The target is a Cupin 2 conserved barrel domain-containing protein from Bacteria; its sequence, which may be one domain of the protein, is: MNISEDIGTKLLFENDRVRVWDLALAPGESTGMHRHENDYLYVVIGGGTLRGVSSDGTKREARDMVDGHVQWRDVDGEDVHEAINVGDESWRNIIVELKG
The binder is a nanobody (VHH), numbered sequentially along the chain shown, and its starting sequence is: QVQLQESGGGLVQAGGSLRLSCAVSGSSVGDYITGWYRQAPGKQREFVASITAYGVLVYRDSVKGRFTISRDNAKNTVYLQMNSLKPEDTAVYYCNANRGPLYARSGGGDYWGQGTQVTVSS

Co-folded model of the target and the binder:
């Protein structure tokens, strides 16, 4: 099965420059492995705790993030990982993917 | 067609243990995020524990240290070992297999078992 190239649960907006996604994860939910090929940022809504897992199974440190936190991510070629809501509350963020 | 069958529920006194099993047919269990959810009467279904395709274990905080999820690929089965059970653990427990919410547009499956009752008496 091909790894998903969707990086959010819902596409909110797209033009020639950007793709904007909503990502929502229930407590304990994982995105599944997915592929980023573009630089992106995300804005945390409400706060919560995520843990990333690389495609080789390496666990990244769980990160507590507050409402309004903005995180930039550079992507060199591609980044394949999953993100897991390891908190007891619903997770939500907005993702802005930069097409080039 | 992927099917999930839970077993191992029952009545147990507080402090006791049960082991739930989820037998998967129609696909390899190792290809999915597989987990356990529970629902008490009148309440929404809530996450309990999961194991990702890559073997990462995730637990609801209230069950950490008491419950252990595991997967046996040879038997195509996922287990939930529940120790130190409390009356608040009483619920119908459901097994779920899915590829994650980012796969909905590419036809990822989301499969549920019928549930098995766990009742913990005080």
């Amino acid at each position: 099965m091909n790894i998903s190239e969707d990086i959010g649960t819902k596409l909110l907006f797209e033009n020639d420059r950007v793709r904007v996604w909503d990502l929502a994860l229930a407590p304990g939910e994982s995105t599944g492995m997915h592929r980023h090929e573009n630089d992106y940022l995300y804005v945390v809504i409400g706060g919560g705790t995520l843990r990333g897992v690389s495609s080789d199974g390496t666990k990244r440190e769980a990160r507590d993030m507050v409402d309004g936190h903005v995180q930039w991510r550079d992507v060199d070629g591609e980044d394949v990982h999953e993100a897991i809501n390891v908190g007891d509350e619903s997770w939500r963020n907005i993702i802005v993917e930069l097409k080039g | 067609q992927v099917q999930l069958q839970e077993s191992g529920g029952g009545l147990v006194q507080a402090g006791g243990s049960l082991r739930l099993s989820c037998a998967v047919s129609g696909s390899s269990v190792g290809d999915y995020i597989t987990g356990w959810y529970r629902q008490a009467p009148g309440k929404q279904r809530e996450f309990v524990a999961s194991i990702t395709a890559y073997g990462v274990l995730v637990y609801r905080d209230s069950v950490k240290g008491r419950f252990t999820i595991s997967r046996d690929n040879a038997k195509n089965t996922v287990y939930l070992q529940m120790n130190s059970l409390k009356p608040e653990d009483t619920a119908v427990y459901y097994c779920n297999a899915n590829r994650g919410p980012l796969y909905a547009r590419s036809g990822g499956g989301d499969y549920w078992g019928q549930g098995t009752q766990v009742t913990v008496s005080s």
Nobody has measured binding here: the structures, and the effects reported for each mutation, are all computed by a structure prediction model.

The first variant carries Y103Q, in CDR3 of the binder. In the starting design, which is the first best design so far, Tyr103 packs against Ile3 and Ser4 of the target, and its side chain hydrogen-bonds to the backbone of target Ser4 and Met33. With glutamine the modelled interface stays essentially level, and the starting design is kept. Gln103 hydrogen-bonds to the backbone of target Asn2 and still packs on Ser4, but the contacts with Ile3 and Met33 are gone. Glutamine is polar enough to keep a hydrogen bond but has no aromatic ring, which may be why gain and loss roughly cancel.

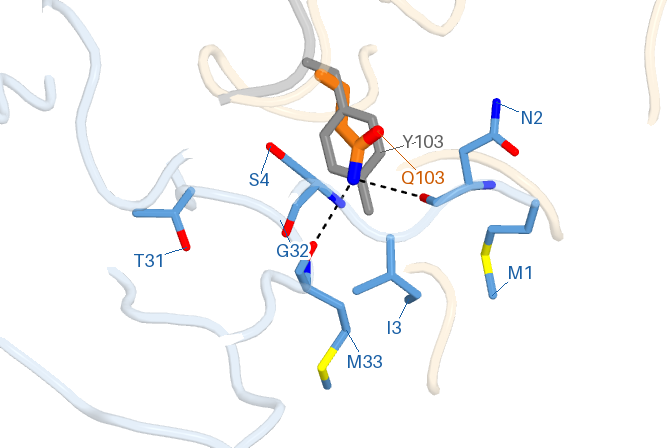
Close-up of Y103Q, with the old side chain in gray, the new one in orange and the target's residues, Met1 to Ser4 and Thr31 to Met33, in blue. Here and below, any dashes link polar atoms that lie close in one sampled model; the discussion ignores those that don't recur across predictions.

The next variant combines Y54F in CDR2 with R99G in CDR3. Tyr54 of the binder packs on target Met33 and Ser55, while Arg99 packs on target Met1. The modelled interface deteriorates greatly, and the variant is dropped. The prediction no longer places the binder reliably, so there are no new contacts to read. Phenylalanine lacks tyrosine's hydroxyl and glycine has no side chain to reach Met1; either loss could matter, and the pair does not show which one does.

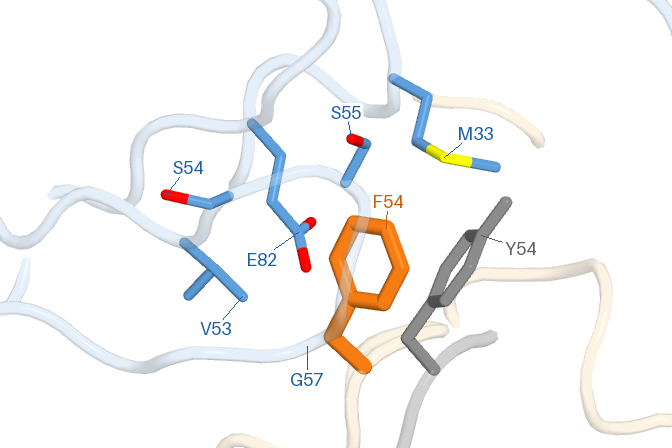
Close-up of Y54F, with target residues Met33, Val53, Ser54, Ser55, Gly57 and Glu82.

L102K changes the residue of CDR3 with the most target contacts. Leu102 packs on Ile7, Gly8, Thr9, Thr31 and His34 of the target, and its backbone hydrogen-bonds to target Ser4. With lysine the modelled interface deteriorates greatly, so the leucine stays. No dependable placement of the variant emerges, and its contacts cannot be described. A likely reason is that lysine brings a positive charge to a spot where an uncharged, greasy side chain had been packed among several target residues.

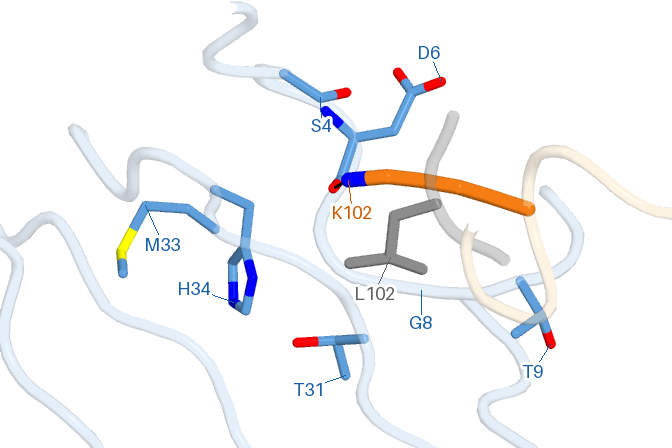
Close-up of L102K, with target residues Ser4, Asp6, Gly8, Thr9, Thr31, Met33 and His34.

Position 103 is changed again, this time by Y103H. The residue replaced is the original Tyr103, with its packing on target Ile3 and Ser4 and its side-chain hydrogen bonds to the backbone of Ser4 and Met33. The modelled interface improves, and this variant becomes the best design so far. His103 packs on Asn2, Ile3, Ser4 and Gly32 of the target and keeps the hydrogen bond to the backbone of Met33. Elsewhere, binder Ser50 gains a side-chain hydrogen bond to the backbone of target Gly28, and binder Tyr54 now packs on target Met1 and Val53. In exchange, binder Thr52 loses its hydrogen bond and packing with target Glu82, and binder Val56 leaves target Val53. Histidine is smaller than tyrosine yet both aromatic and polar, a combination that probably suits this mixed surface.

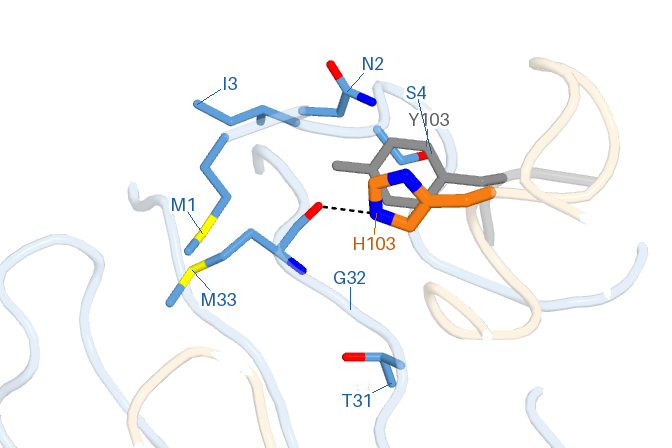
Close-up of Y103H, with target residues Met1, Asn2, Ile3, Ser4, Thr31, Gly32 and Met33.

G109Y lies late in CDR3, at a glycine with no steady contact to the target. The modelled interface deteriorates, and the best design so far is unchanged. Tyr109 finds no steady target contact either, while His103 of the binder loses its packing on target Gly32. The new ring adds bulk without adding a contact, but the contacts alone do not explain the decline.

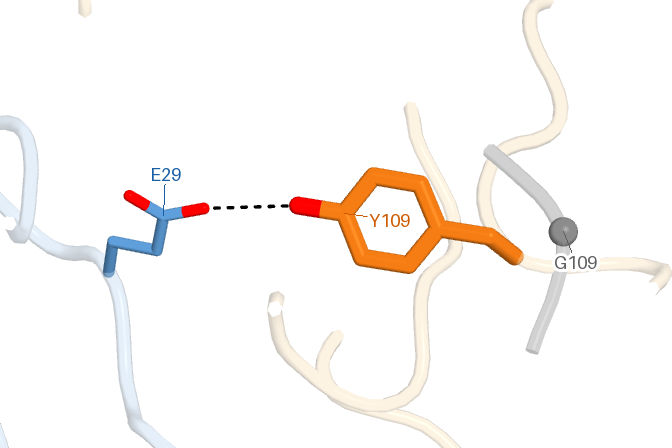
Close-up of G109Y, with target residue Glu29.

G100N sits near the middle of CDR3. Gly100 makes only slight contact with Ser30, Thr31 and Gly32 of the target. The modelled interface deteriorates greatly and glycine is retained. The binder is not placed with any certainty, so whatever Asn100 might touch remains unknown. Asparagine is larger than glycine, and space beside this stretch of the target may be too tight for a side chain.

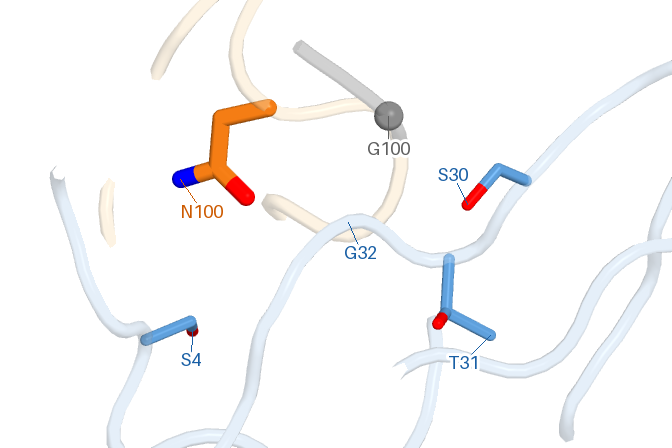
Close-up of G100N, laid onto the earlier design's pose, with target residues Ser4, Ser30, Thr31 and Gly32.

R105S replaces a charged residue of CDR3. Arg105 forms a salt bridge with Asp6 of the target. The modelled interface deteriorates, and arginine is kept. Ser105 only grazes Asp6. Around it, binder Thr52 recovers its hydrogen bond and packing with target Glu82, and binder Val56 packs on target Val53 again; but binder Ser50 loses its hydrogen bond to Gly28, and binder Tyr54 loses its packing on target Val53 and Gly57. Serine is short and uncharged, so it cannot replace the attraction between arginine and aspartate, which probably accounts for at least part of the loss.

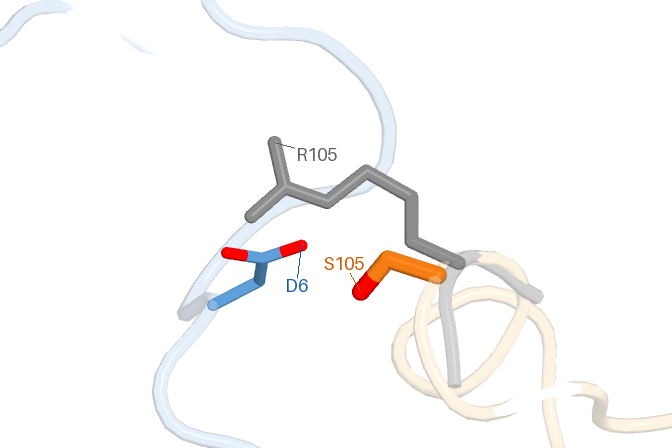
Close-up of R105S, with target residue Asp6.

The following variant pairs S50Y in CDR2 with H103L in CDR3. Ser50 hydrogen-bonds through its side chain to the backbone of target Gly28. His103 packs on target Asn2, Ile3, Ser4 and Gly32 and hydrogen-bonds to the backbone of Met33. The modelled interface deteriorates greatly, and neither mutation is carried forward. The predicted arrangement is too uncertain to yield contacts. Leucine cannot make histidine's side-chain hydrogen bond, and tyrosine is far bulkier than serine, but the two effects cannot be separated.

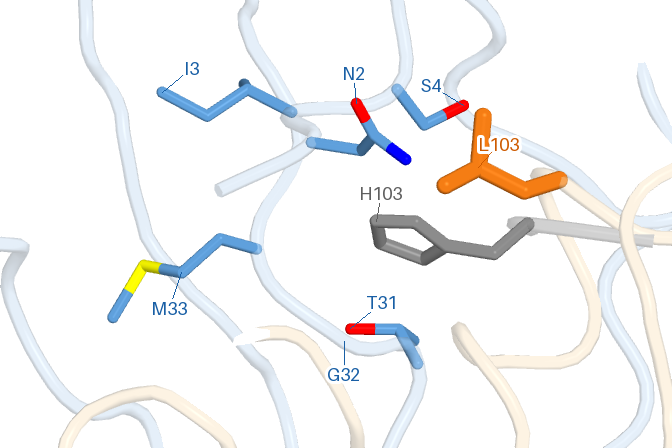
Close-up of H103L, with target residues Asn2, Ile3, Ser4, Thr31, Gly32 and Met33.

A53M in CDR2 comes together with L102Q in CDR3. Ala53 makes only a passing contact with target Met1. Leu102 keeps its backbone hydrogen bond to target Ser4 and now packs on Asp6, Ile7, Gly8, Thr9, Thr31 and His34. The modelled interface deteriorates greatly; the best design so far stands. With the complex poorly defined, no replacement contacts can be named. Glutamine is more polar than leucine and may fit less well among these residues, though the larger methionine at position 53 could share the blame.

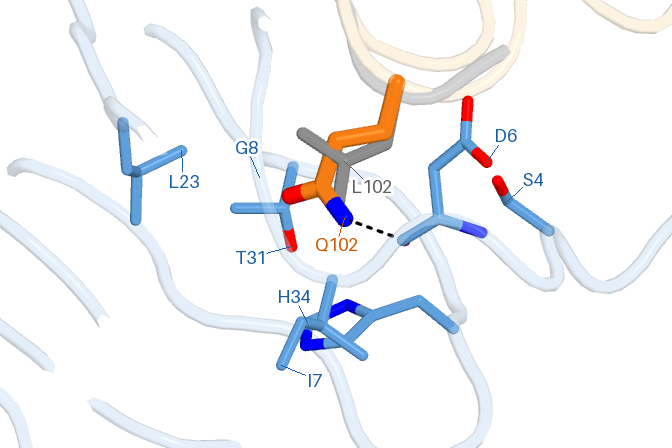
Close-up of L102Q, with target residues Ser4, Asp6, Ile7, Gly8, Leu23, Thr31 and His34.

I33E in CDR1 is combined with G100Y in CDR3. Ile33 packs on target Ser30, and Gly100 lightly touches target Ser30, Thr31 and Gly32. The modelled interface deteriorates greatly, leaving both original residues in place. The prediction gives no trustworthy position for either new side chain. One mutation introduces a negative charge and the other a large ring, both near Ser30; which does the harm is not resolved.

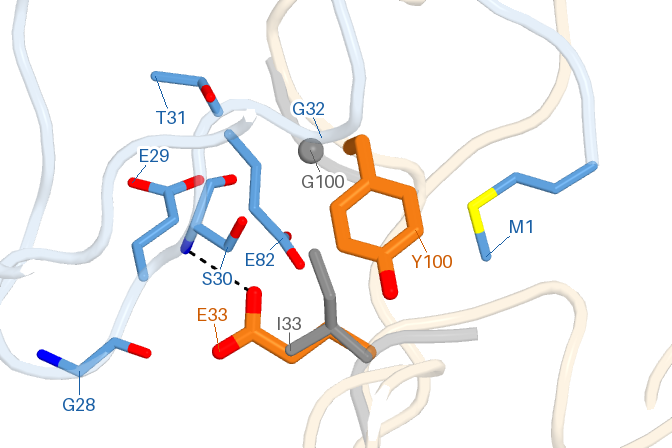
Close-up of G100Y and I33E, with target residues Met1, Gly28 to Gly32 and Glu82.

Next come Y54L in CDR2 and L102H in CDR3. Tyr54 of the binder packs on Met1, Met33, Val53, Ser55 and Gly57 of the target, and its side chain hydrogen-bonds to the backbone of Ser55. Leu102 has the packing and backbone hydrogen bond described above. The modelled interface deteriorates greatly, and the variant is set aside, although its contacts can be read this time. Leu54 retains only Met1, Met33 and Ser55. His102 keeps the backbone hydrogen bond to Ser4 and most of the packing but loses Thr9; its side chain adds hydrogen bonds to the backbone of Ile7 and Gly8, and its backbone pairs with that of Thr31. Binder Thr52 regains target Glu82, binder Val56 regains target Val53, and binder Val58 loses target Gly28. The contact changes do not explain so large a drop, and extra hydrogen bonds evidently do not guarantee a better prediction.

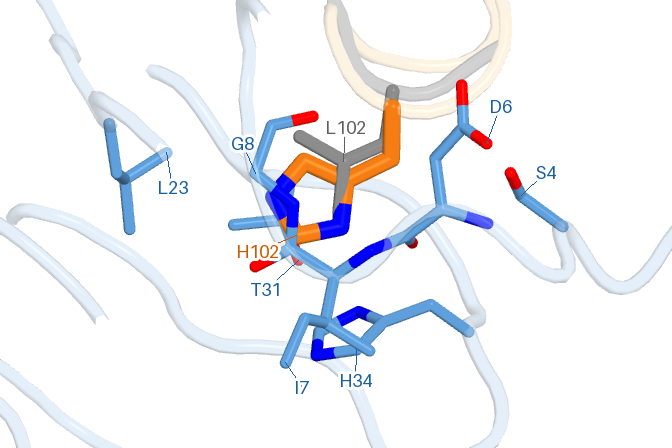
Close-up of L102H, with target residues Ser4, Asp6, Ile7, Gly8, Leu23, Thr31 and His34.

T52L in CDR2 is paired with H103W in CDR3. Thr52 packs on target Ile84, and His103 has the same contacts with Asn2, Ile3, Ser4, Gly32 and Met33 as before. The modelled interface deteriorates greatly, so threonine and histidine remain. No clear binding arrangement is predicted. Tryptophan is aromatic like histidine but much larger, and size may be the difficulty; the accompanying leucine prevents a firm conclusion.

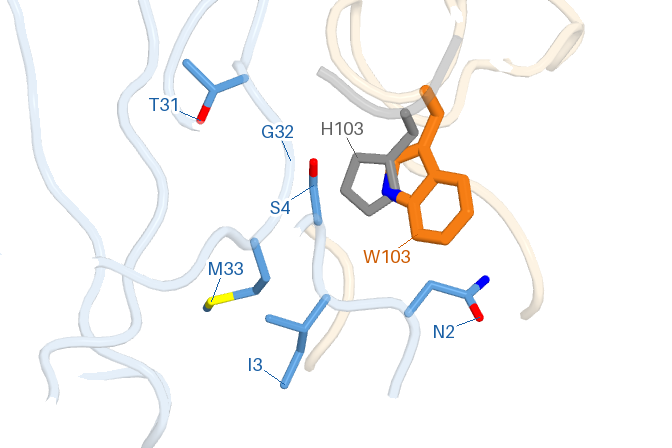
Close-up of H103W, with target residues Asn2, Ile3, Ser4, Thr31, Gly32 and Met33.

L102M tests position 102 alone with another uncharged, hydrophobic side chain. Leu102 packs on target Asp6, Ile7, Gly8, Thr9, Thr31 and His34, with its backbone hydrogen-bonded to Ser4. The modelled interface deteriorates, though less severely than with lysine, and leucine is kept. Met102 still packs on Ile7, Gly8, Thr9, Thr31 and His34 but loses Asp6 and the backbone hydrogen bond to Ser4. Binder Pro101 also gives up its packing on target Thr31. Methionine is longer and more flexible than leucine, which may make it a looser fit.

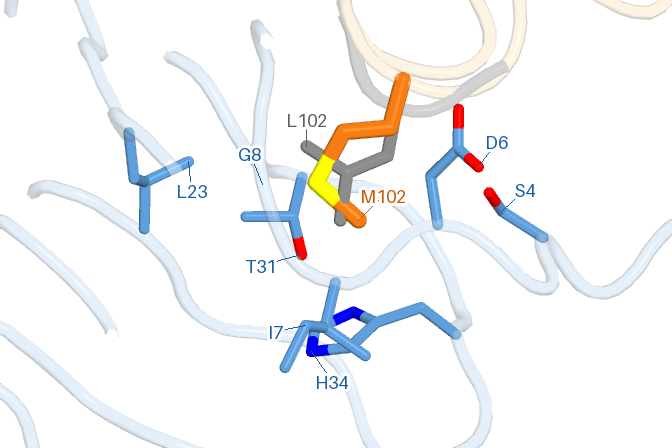
Close-up of L102M, with target residues Ser4, Asp6, Ile7, Gly8, Leu23, Thr31 and His34.

Two neighbors in CDR2 change together in Y54T and G55D. Tyr54 of the binder packs on target Met1, Met33, Val53, Ser55 and Gly57 and hydrogen-bonds to the backbone of Ser55, while binder Gly55 just brushes target Lys59. The modelled interface improves greatly, and the double variant becomes the best design so far. Thr54 packs on target Val53, hydrogen-bonds to target Glu82, and forms a hydrogen bond from its backbone to target Lys59. Asp55 still only brushes Lys59, and binder Pro101 loses its packing on target Glu29 and Thr31. Threonine is small and polar, and aspartate places a negative charge near a positive lysine; both may help, but the gain belongs to the pair.

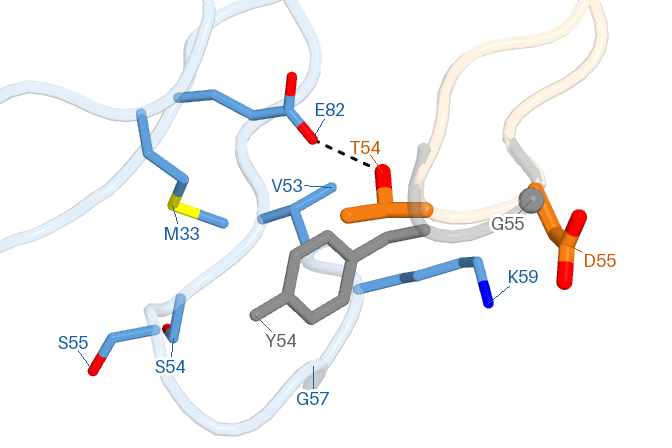
Close-up of Y54T and G55D, with target residues Met33, Val53, Ser54, Ser55, Gly57, Lys59 and Glu82.

V58F is at the end of CDR2. Val58 of the binder packs on Gly28 and Val86 of the target. The modelled interface deteriorates greatly, and valine stays. The variant has no well-defined placement from which to read contacts. Phenylalanine is hydrophobic like valine but considerably larger, so lack of room is the likelier problem.

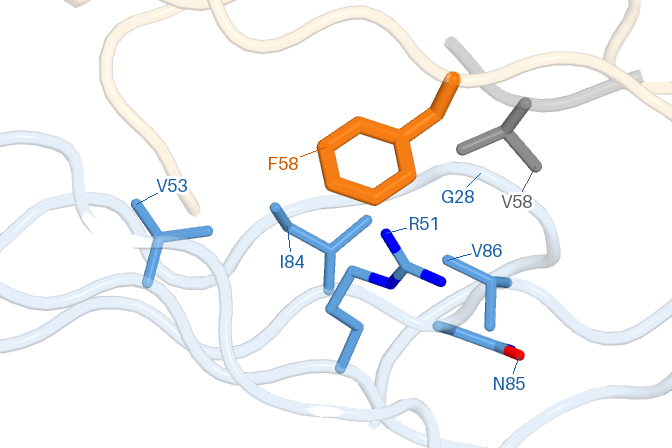
Close-up of V58F, with target residues Gly28, Arg51, Val53, Ile84, Asn85 and Val86.

P101A returns to CDR3, beside Leu102. Pro101 packs on target Thr9 and Leu25. The modelled interface improves, and the alanine is carried forward. Ala101 gives up that packing, but its backbone now hydrogen-bonds with the backbone of target Ser30 and Thr31. Binder Leu102 gains a backbone-to-backbone hydrogen bond with Thr31 and loses its packing on Asp6. Proline's ring restricts hydrogen bonding by its own backbone, and alanine lifts that restriction, which fits the new contacts.

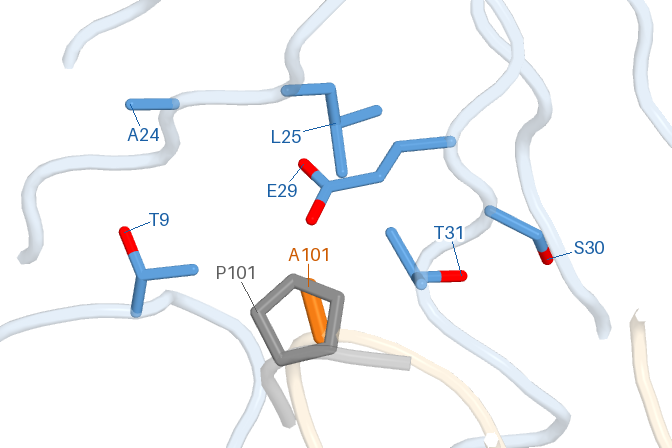
Close-up of P101A, with target residues Thr9, Ala24, Leu25, Glu29, Ser30 and Thr31.

This last variant is the best design overall. It differs from the start by Y54T, G55D, P101A and Y103H, and its modelled interface is greatly improved over the starting one. Its sequence is: QVQLQESGGGLVQAGGSLRLSCAVSGSSVGDYITGWYRQAPGKQREFVASITATDVLVYRDSVKGRFTISRDNAKNTVYLQMNSLKPEDTAVYYCNANRGALHARSGGGDYWGQGTQVTVSS

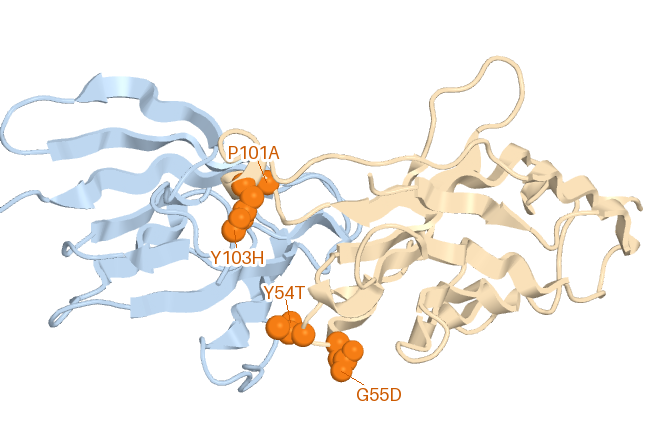
The whole final complex, with the target in pale blue, the binder in pale orange and the side chains that differ from the start shown as orange spheres.

For this target, the predictions favor a binder whose CDR3 carries much of the interface. Position 102 wants leucine, set among target Ile7, Gly8, Thr9, Thr31 and His34: lysine and methionine each do worse alone, and glutamine and histidine fail in company with other mutations. Position 103 favors a modest side chain that is both aromatic and polar. Histidine is predicted to do better than tyrosine or glutamine there, while leucine and tryptophan appear only in failing pairs. Position 101 favors alanine over proline, with its backbone bonded to target Ser30 and Thr31. Position 105 wants a positive charge facing target Asp6. Glycine is the safer choice at position 100, where asparagine alone does badly, and at position 109, where tyrosine gains nothing.

In CDR2, threonine at 54 with aspartate at 55 is favored as a pair, near target Val53 and Lys59; neither has been tested alone. Position 58 wants a compact hydrophobic residue such as valine against target Gly28 and Val86, not phenylalanine. Ser50, Thr52 and Ile33 also touch the target in the final model, and are best left alone until single mutations show what they tolerate. Above all, the predictions advise against adding bulk or charge where the binder already sits close to the target, and against judging a mutation by its number of hydrogen bonds alone.